# Reshaping a nanobody against a Bacteroidota prolyl isomerase

The surface this nanobody covers is a patch of tyrosines and aliphatic side chains, bordered by loops rich in glycine and acidic residues. It belongs to a peptidyl-prolyl cis-trans isomerase from Bacteroidota. Every structure and binding effect described here is a computed estimate that only experiments could confirm.

Target sequence: MTESGSGLRYMIYEEGNGLTAKKGILATINYSIKVITGDIVYSSRQDGPLTFIVGKGEVISGLEEGILLLNVGDKAKFIIPSHLAYGLVGDGNLIPAKTTLIYDIELLNLKQPN

Starting nanobody: QVQLQESGGGLVQAGGSLRLSCAASGNISSIRIMGWYRQAPGKERELVAGINRVRDAKYADSVKGRFTISRDNAKNTVYLQMNSLKPEDTAVYYCAVNTHPLLVSLDVFAYWGQGTQVTVSS

Residues are numbered sequentially along each chain, without an antibody numbering scheme. Of the nanobody's three binding loops, CDR3 supplies most of the starting interface. Each candidate is made from, and compared with, the best design so far. Replacements are always in the binder.

## 1. Leu103 to Phe, Val104 to Tyr

In CDR3, Leu103 rests against target Leu50 and Glu58. Val104 touches target Val59, Ile60 and Tyr86 and shares a backbone hydrogen bond with Glu58. In what direction, if any, would two aromatic replacements move binding?

Prediction: Sharply downward. No reliable bound arrangement emerges. The rings may crowd the site, though neither can be blamed individually.

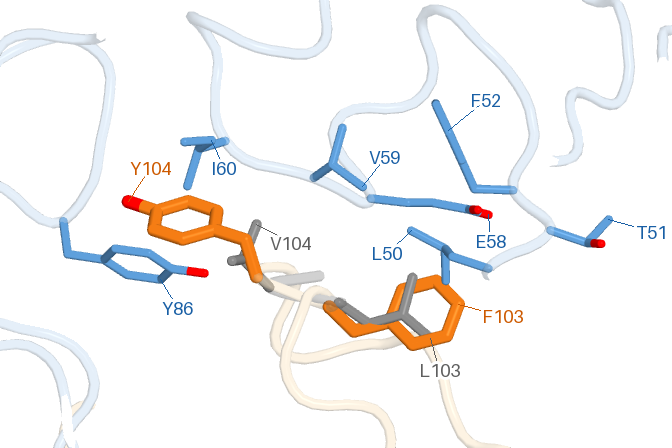
Leu103 to Phe and Val104 to Tyr near target Leu50, Glu58 and Tyr86, with old side chains gray, new ones orange and target residues blue. Dashes in these pictures mark polar contacts in a single prediction; the description keeps to bonds found in a majority of the models.

## 2. Arg32 to Tyr, Arg53 to Val

Arg32 in CDR1 only grazes target Tyr42 and Asn93, while Arg53 in CDR2 lies against target Gly92 and hydrogen-bonds to its backbone. Could you tell me whether replacing both improves affinity?

Prediction: No, affinity drops steeply. The model cannot place this candidate with confidence. Losing two positive charges near an acidic target loop may contribute.

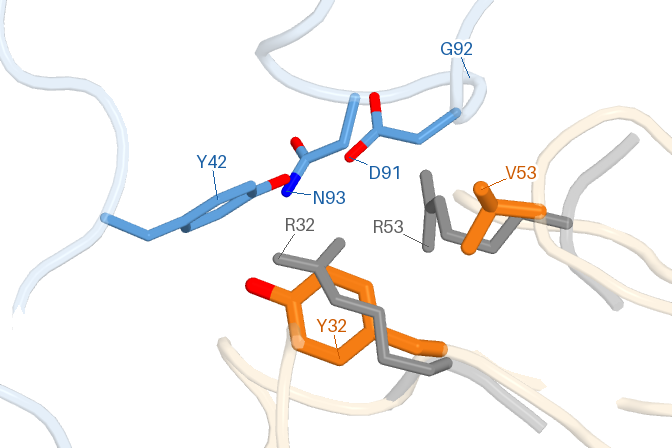
Arg32 to Tyr and Arg53 to Val near target Tyr42, Gly92 and Asn93.

## 3. Leu103 to His

Leu103 sits against target Leu50 and Glu58. What does a histidine here do to binding?

Prediction: It leaves binding about the same. His103 keeps the Glu58 contact and gives up Leu50, suggesting that this position can accept a polar ring. Leucine stays.

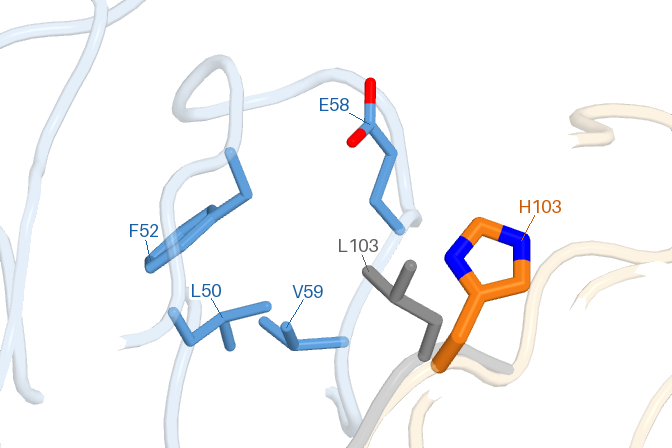
Leu103 to His beside target Leu50 and Glu58.

## 4. His100 to Ile

His100 in CDR3 hydrogen-bonds to target Tyr31 and nestles against both that residue and Leu50. Does isoleucine raise, lower or preserve binding?

Prediction: It lowers it greatly. Ile100 merely brushes Leu50, and binder Val108 loses touch with target Glu58. A branched hydrocarbon offers neither a flat ring nor a hydrogen bond, and the loop probably seats less well as a result.

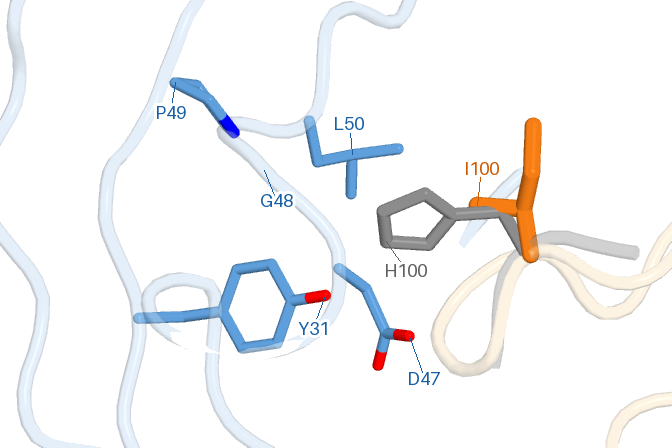
His100 to Ile beside target Tyr31 and Leu50.

## 5. Ser29 to Arg

Ser29 in CDR1 makes no lasting contact with the target. Is arginine likely to make the binder stickier?

Prediction: Yes, likely stickier. Arg29 reaches target Gln46 and forms a salt bridge with Asp47, while binder Arg32 gains one with target Asp91. Long, positive side chains plausibly suit this acidic rim. This candidate becomes the best design so far.

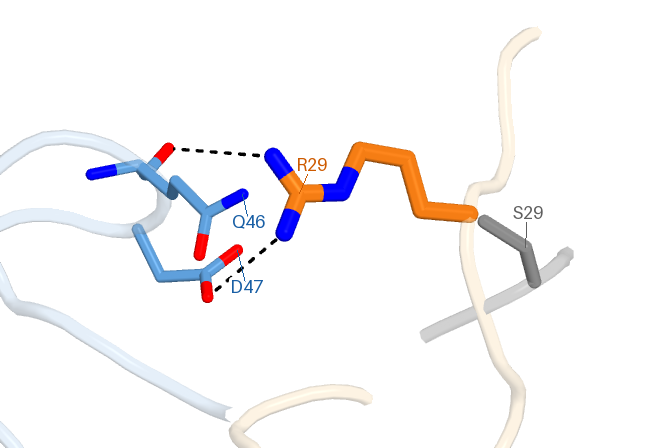
Ser29 to Arg beside target Gln46 and Asp47.

## 6. Arg53 to Asp, Val54 to Ile

Arg53 hydrogen-bonds to the backbone of target Gly92, and its CDR2 neighbor Val54 touches target Val89. How does this pair of replacements compare with the best design so far?

Prediction: It probably underperforms by a wide margin. No dependable binding geometry is found. Asp53 could be repelled by nearby target Asp91, but the extra bulk of Ile54 may also matter.

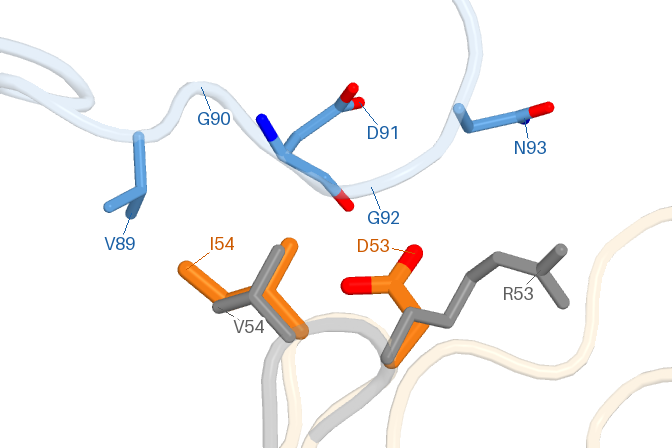
Arg53 to Asp and Val54 to Ile, laid onto the earlier design's pose near target Val89, Asp91 and Gly92.

## 7. Arg29 to Pro, Arg53 to Leu

Arg29 engages target Gln46 and Asp47, and Arg53 engages target Gly92. Which way, if any, would these replacements move binding?

Prediction: It stays roughly put. Pro29 has no stable partner, and Leu53 touches Gly92 without the hydrogen bond. The contacts do not explain why these losses cost so little. Both arginines are retained.

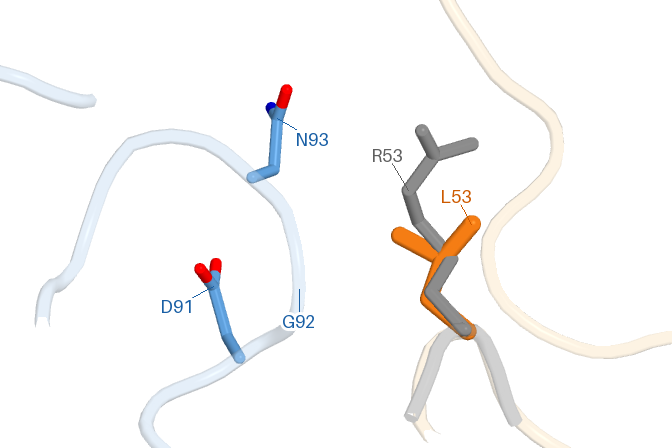
Arg53 to Leu near target Asp91, Gly92 and Asn93.

## 8. Arg32 to Tyr, His100 to Trp

Arg32 now has a hydrogen bond to target Tyr42 and a salt bridge with Asp91. His100 holds target Tyr31 and Leu50. Do these large aromatics improve affinity?

Prediction: No, affinity drops. Tyr32 touches Tyr42 and hydrogen-bonds to target Asn93, but Trp100 finds no steady hold, and binder Pro101 leaves target Asp47. The new contacts apparently cannot make up for those lost.

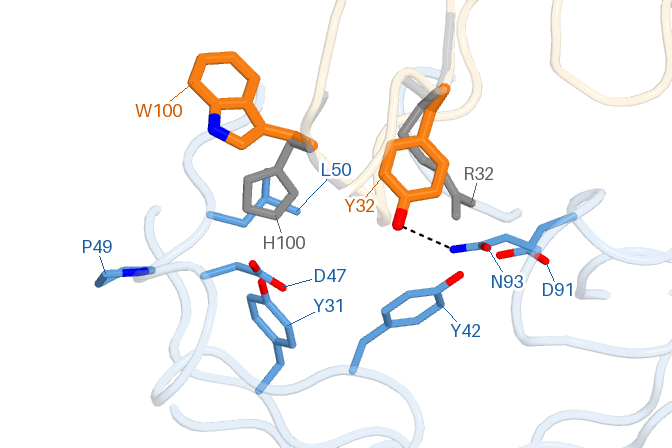
Arg32 to Tyr and His100 to Trp near target Tyr31, Tyr42 and Asn93.

## 9. Ser105 to Ala, Phe109 to Met

In CDR3, Ser105 leans on target Glu58, while Phe109 has no persistent target contact. What do these replacements do to binding?

Prediction: They enhance it. Ala105 keeps the contact and adds a backbone-to-backbone hydrogen bond with Glu58; Met109 remains unengaged. Alanine may favor a loop shape that allows this bond, although methionine could help indirectly. Both are carried forward.

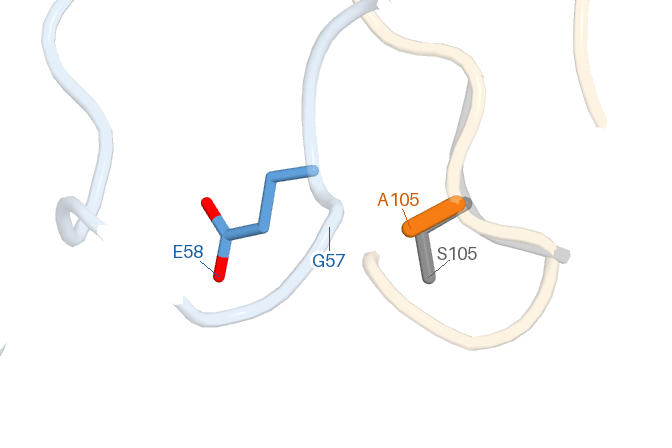
Ser105 to Ala beside target Gly57 and Glu58.

## 10. Leu103 to Ile, Ala110 to Asn

Leu103 touches target Leu50 and Glu58, whereas Ala110, also in CDR3, has no regular partner on the target. Do these replacements raise, lower or preserve binding?

Prediction: They raise it. Ile103 keeps only Leu50, and Asn110 makes no lasting contact, so the contacts do not account for the gain. Either might steady the loop. This is the new best design so far.

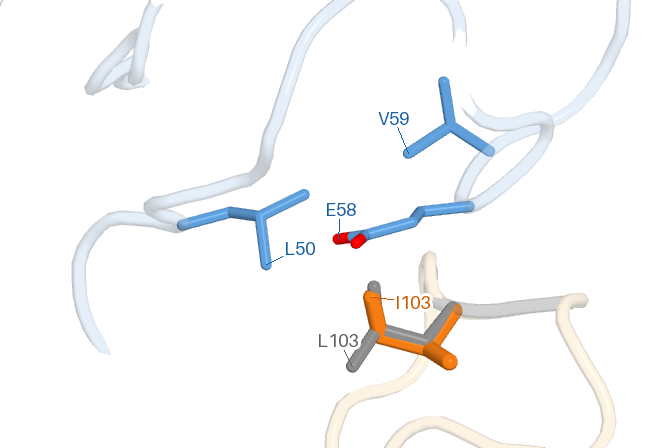
Leu103 to Ile near target Leu50, Glu58 and Val59.

## 11. Arg32 to Thr, Ile103 to Tyr

Arg32 links target Tyr42 and Asp91, and Ile103 rests on target Leu50. Is this candidate likely to be stickier?

Prediction: No, likely about unchanged. Thr32 disengages, but Tyr103 touches Leu50 and target Glu58 and hydrogen-bonds to the backbone of target Thr51. Binder Leu102 also picks up Tyr42. Gains and losses may cancel, and neither replacement is kept.

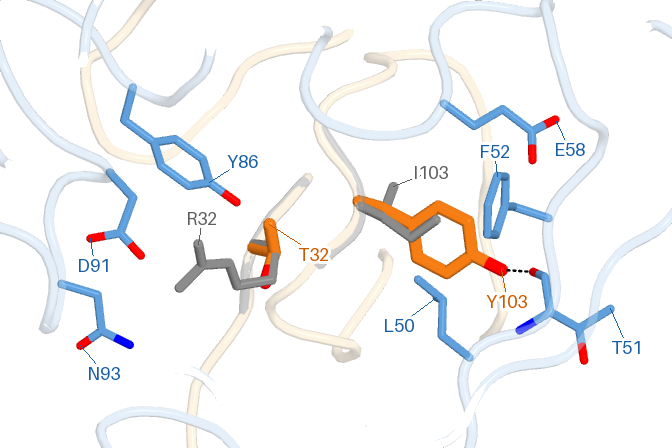
Arg32 to Thr and Ile103 to Tyr near target Leu50, Thr51, Glu58 and Asp91.

## 12. Pro101 to Ile, Leu102 to Ile

In CDR3, Pro101 meets target Tyr42 and Asp47, and Leu102 tucks against target Tyr31, Ile33 and Leu50. How do two isoleucines fare against the best design so far?

Prediction: They probably underperform badly. Ile101 touches Tyr31 and Tyr42, and its backbone hydrogen-bonds to target Tyr86. Ile102 extends to target Leu63 and Tyr103. However, binder Arg29 loses Gln46 and Asp47, and Arg32 loses its bond to Tyr42, suggesting that the reshaped loop shifts the whole binder.

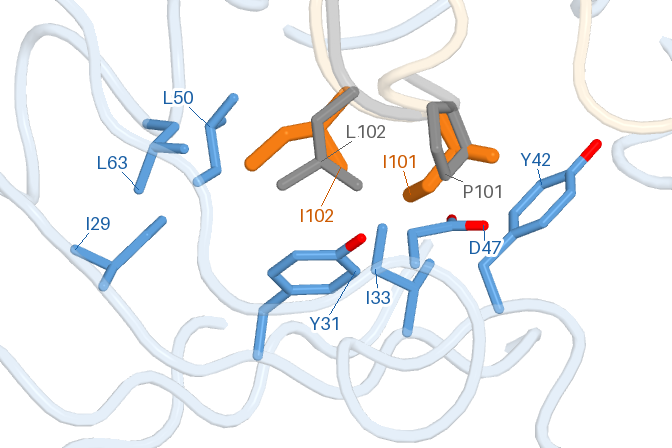
Pro101 to Ile and Leu102 to Ile near target Tyr31, Ile33, Tyr42 and Leu63.

## 13. Leu102 to Phe

Leu102 sits among target Tyr31, Ile33 and Leu50. In what direction, if any, would phenylalanine move binding?

Prediction: Far downward. Phe102 adds target Val59, Ile60, Leu63 and Tyr103, plus a backbone hydrogen bond with Ile60. Meanwhile, binder Arg29 and Pro101 lose their links to target Asp47, and Arg32 its bond to Tyr42. Reaching deeper seems to disturb the rim, despite some new bonds there.

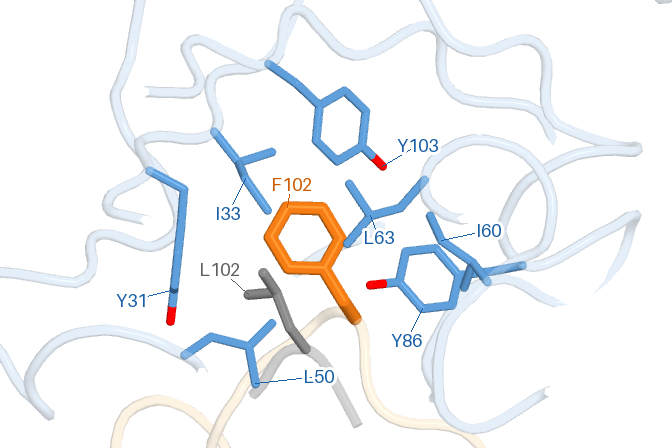
Leu102 to Phe among target Tyr31, Ile33, Ile60 and Leu63.

## 14. Leu102 to Trp, Val108 to Ile

Leu102 contacts target Tyr31, Ile33 and Leu50, while Val108, further along CDR3, touches target Glu58. Does enlarging both improve affinity?

Prediction: No, affinity falls a long way. Trp102 reaches the same deeper residues as phenylalanine, and Ile108 keeps Glu58. Binder Pro101 loses target Asp47, and Val104 loses target Tyr86. The large ring may displace its neighbors, though its effect is not isolated.

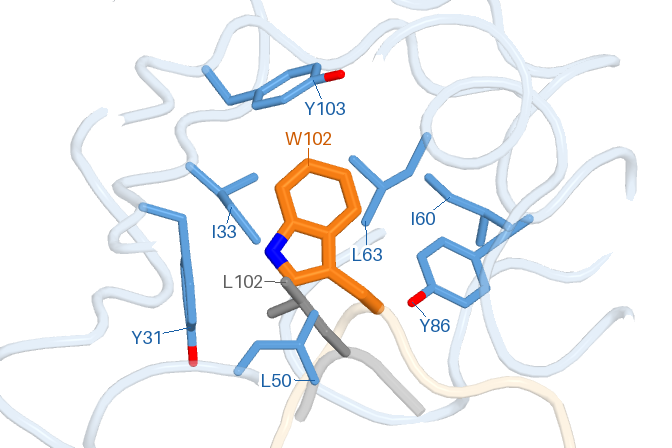
Leu102 to Trp among target Tyr31, Ile60, Leu63 and Tyr86.

## 15. Leu102 to Tyr, Ala105 to Gly

Leu102 lies against target Tyr31, Ile33 and Leu50, and Ala105 both touches and hydrogen-bonds to target Glu58. What does this pair do to binding?

Prediction: It impairs binding severely. Tyr102 reaches deeper, and Gly105 retains only the backbone bond. New polar contacts form at the rim, but the Arg29 and Pro101 links to target Asp47 and the Arg32 bond to target Tyr42 vanish. The resemblance to Phe102 points toward the ring, although glycine may also loosen the loop.

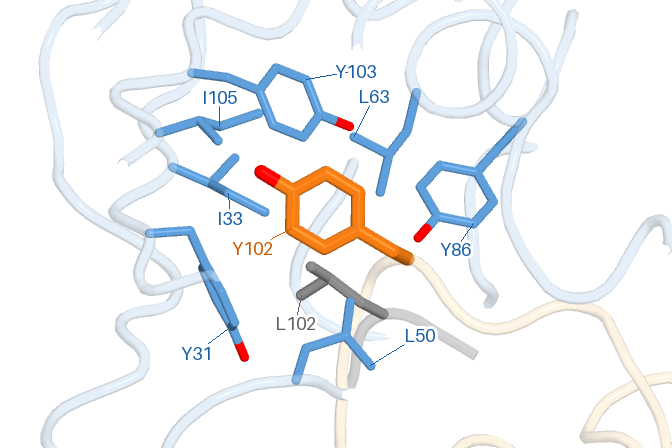
Leu102 to Tyr among target Tyr31, Ile33, Leu50 and Leu63.

## 16. Arg29 to Gln

Arg29 touches target Gln46 and pairs its charge with Asp47. Does neutral glutamine raise, lower or preserve binding?

Prediction: It roughly preserves it. Gln29 makes no stable contact, but binder Ser30 gains a hydrogen bond to target Asn93, which may compensate. As with proline, the salt bridge looks dispensable. Arginine nonetheless stays.

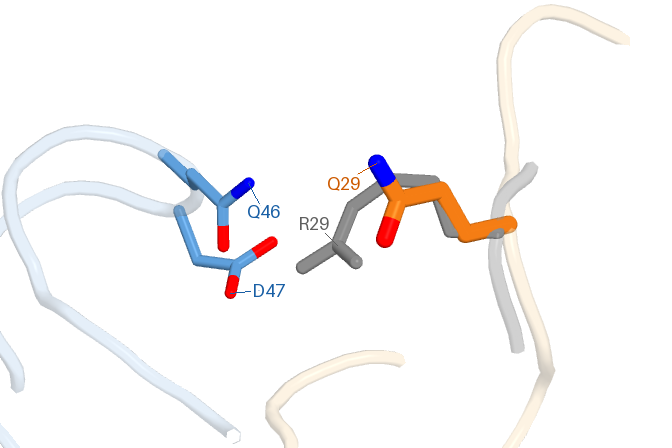
Arg29 to Gln beside target Gln46 and Asp47.

## 17. Arg32 to Asp, His100 to Trp

Arg32 bonds to target Tyr42 and Asp91, and His100 to target Tyr31. Are these replacements likely to make the binder stickier?

Prediction: No, likely less sticky. Asp32 only skims target Asn93, and Trp100 touches target Asp47 and Leu50 but not Tyr31. Both the reversed charge near Asp91 and the missing histidine bond could contribute.

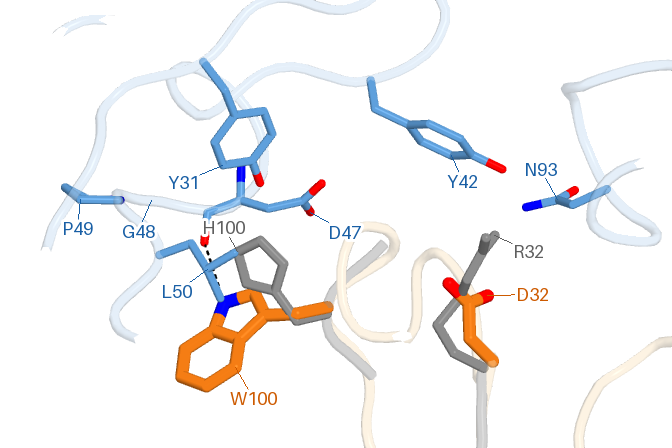
Arg32 to Asp and His100 to Trp near target Tyr31, Asp47, Leu50 and Asn93.

## 18. Arg32 to Lys, Ile103 to Leu

Arg32 spans target Tyr42 and Asp91, while Ile103 touches target Leu50. How do these conservative replacements compare with the best design so far?

Prediction: They probably underperform. Lys32 keeps the salt bridge but not the Tyr42 bond, and Leu103 touches both Leu50 and target Glu58. Since threonine at 32 was tolerated alongside another replacement, undoing Ile103 may matter as much as the lost bond.

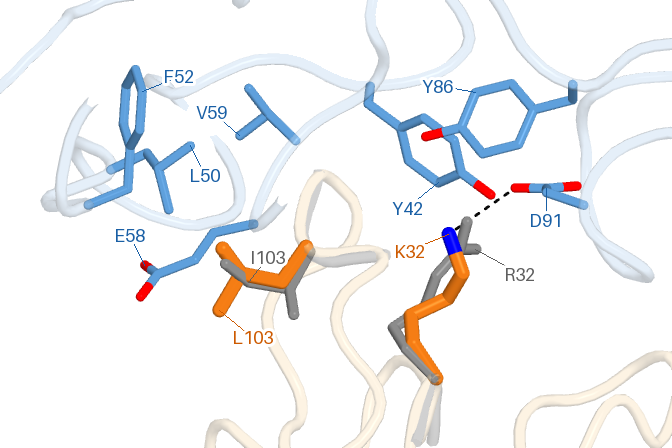
Arg32 to Lys and Ile103 to Leu near target Tyr42, Leu50, Glu58 and Asp91.

## 19. Leu102 to Phe, Ala105 to Pro

Leu102 meets target Tyr31, Ile33 and Leu50, and Ala105 shares a backbone hydrogen bond with target Glu58. Which way, if any, would these replacements move binding?

Prediction: Steeply downward. No credible bound structure results. Phenylalanine is already unfavorable alone, and proline, lacking a backbone NH, may also disrupt the pairing with Glu58.

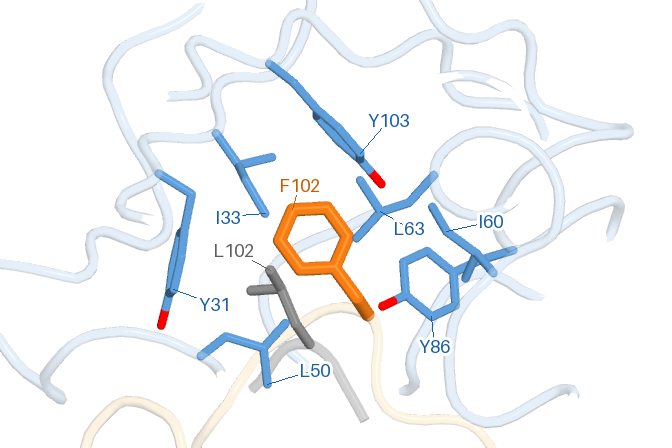
Leu102 to Phe near target Tyr31, Ile33, Leu50 and Ile60.

## What this target wants

The best design overall is candidate 10, carrying Ser29 to Arg, Leu103 to Ile, Ser105 to Ala, Phe109 to Met and Ala110 to Asn. It is predicted to bind far better than the starting nanobody, with a confidently modelled interface.

Final sequence: QVQLQESGGGLVQAGGSLRLSCAASGNIRSIRIMGWYRQAPGKERELVAGINRVRDAKYADSVKGRFTISRDNAKNTVYLQMNSLKPEDTAVYYCAVNTHPLIVALDVMNYWGQGTQVTVSS

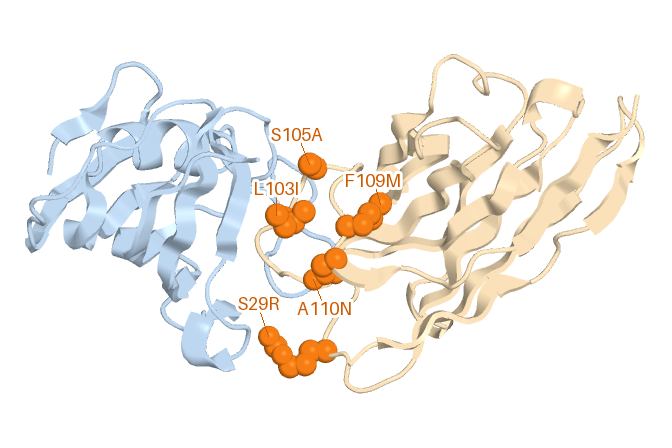
The whole final complex, with the target pale blue, the binder pale orange and side chains that differ from the start as orange spheres.

The predictions favor a CDR3 core of modest size: His100 hydrogen-bonded to target Tyr31, Pro101 against target Tyr42, and Leu102 among target Tyr31, Ile33 and Leu50. Val104 covers the neighboring hydrophobic residues and, with Ala105, pairs its backbone with target Glu58. Position 103 is more forgiving, with isoleucine in the best combination. Met109 and Asn110 accompany predicted gains without steady contacts of their own.

At the rim, the predictions favor arginines at 29, 32 and 53, facing target Asp47, Asp91 and Gly92, though each can be replaced in some setting. They argue against replacing His100 and against aromatic rings at 102, however many contacts these add. On the weaker evidence of paired replacements, they also discourage aspartate at 32 or 53, a large ring at 104, and proline at 105.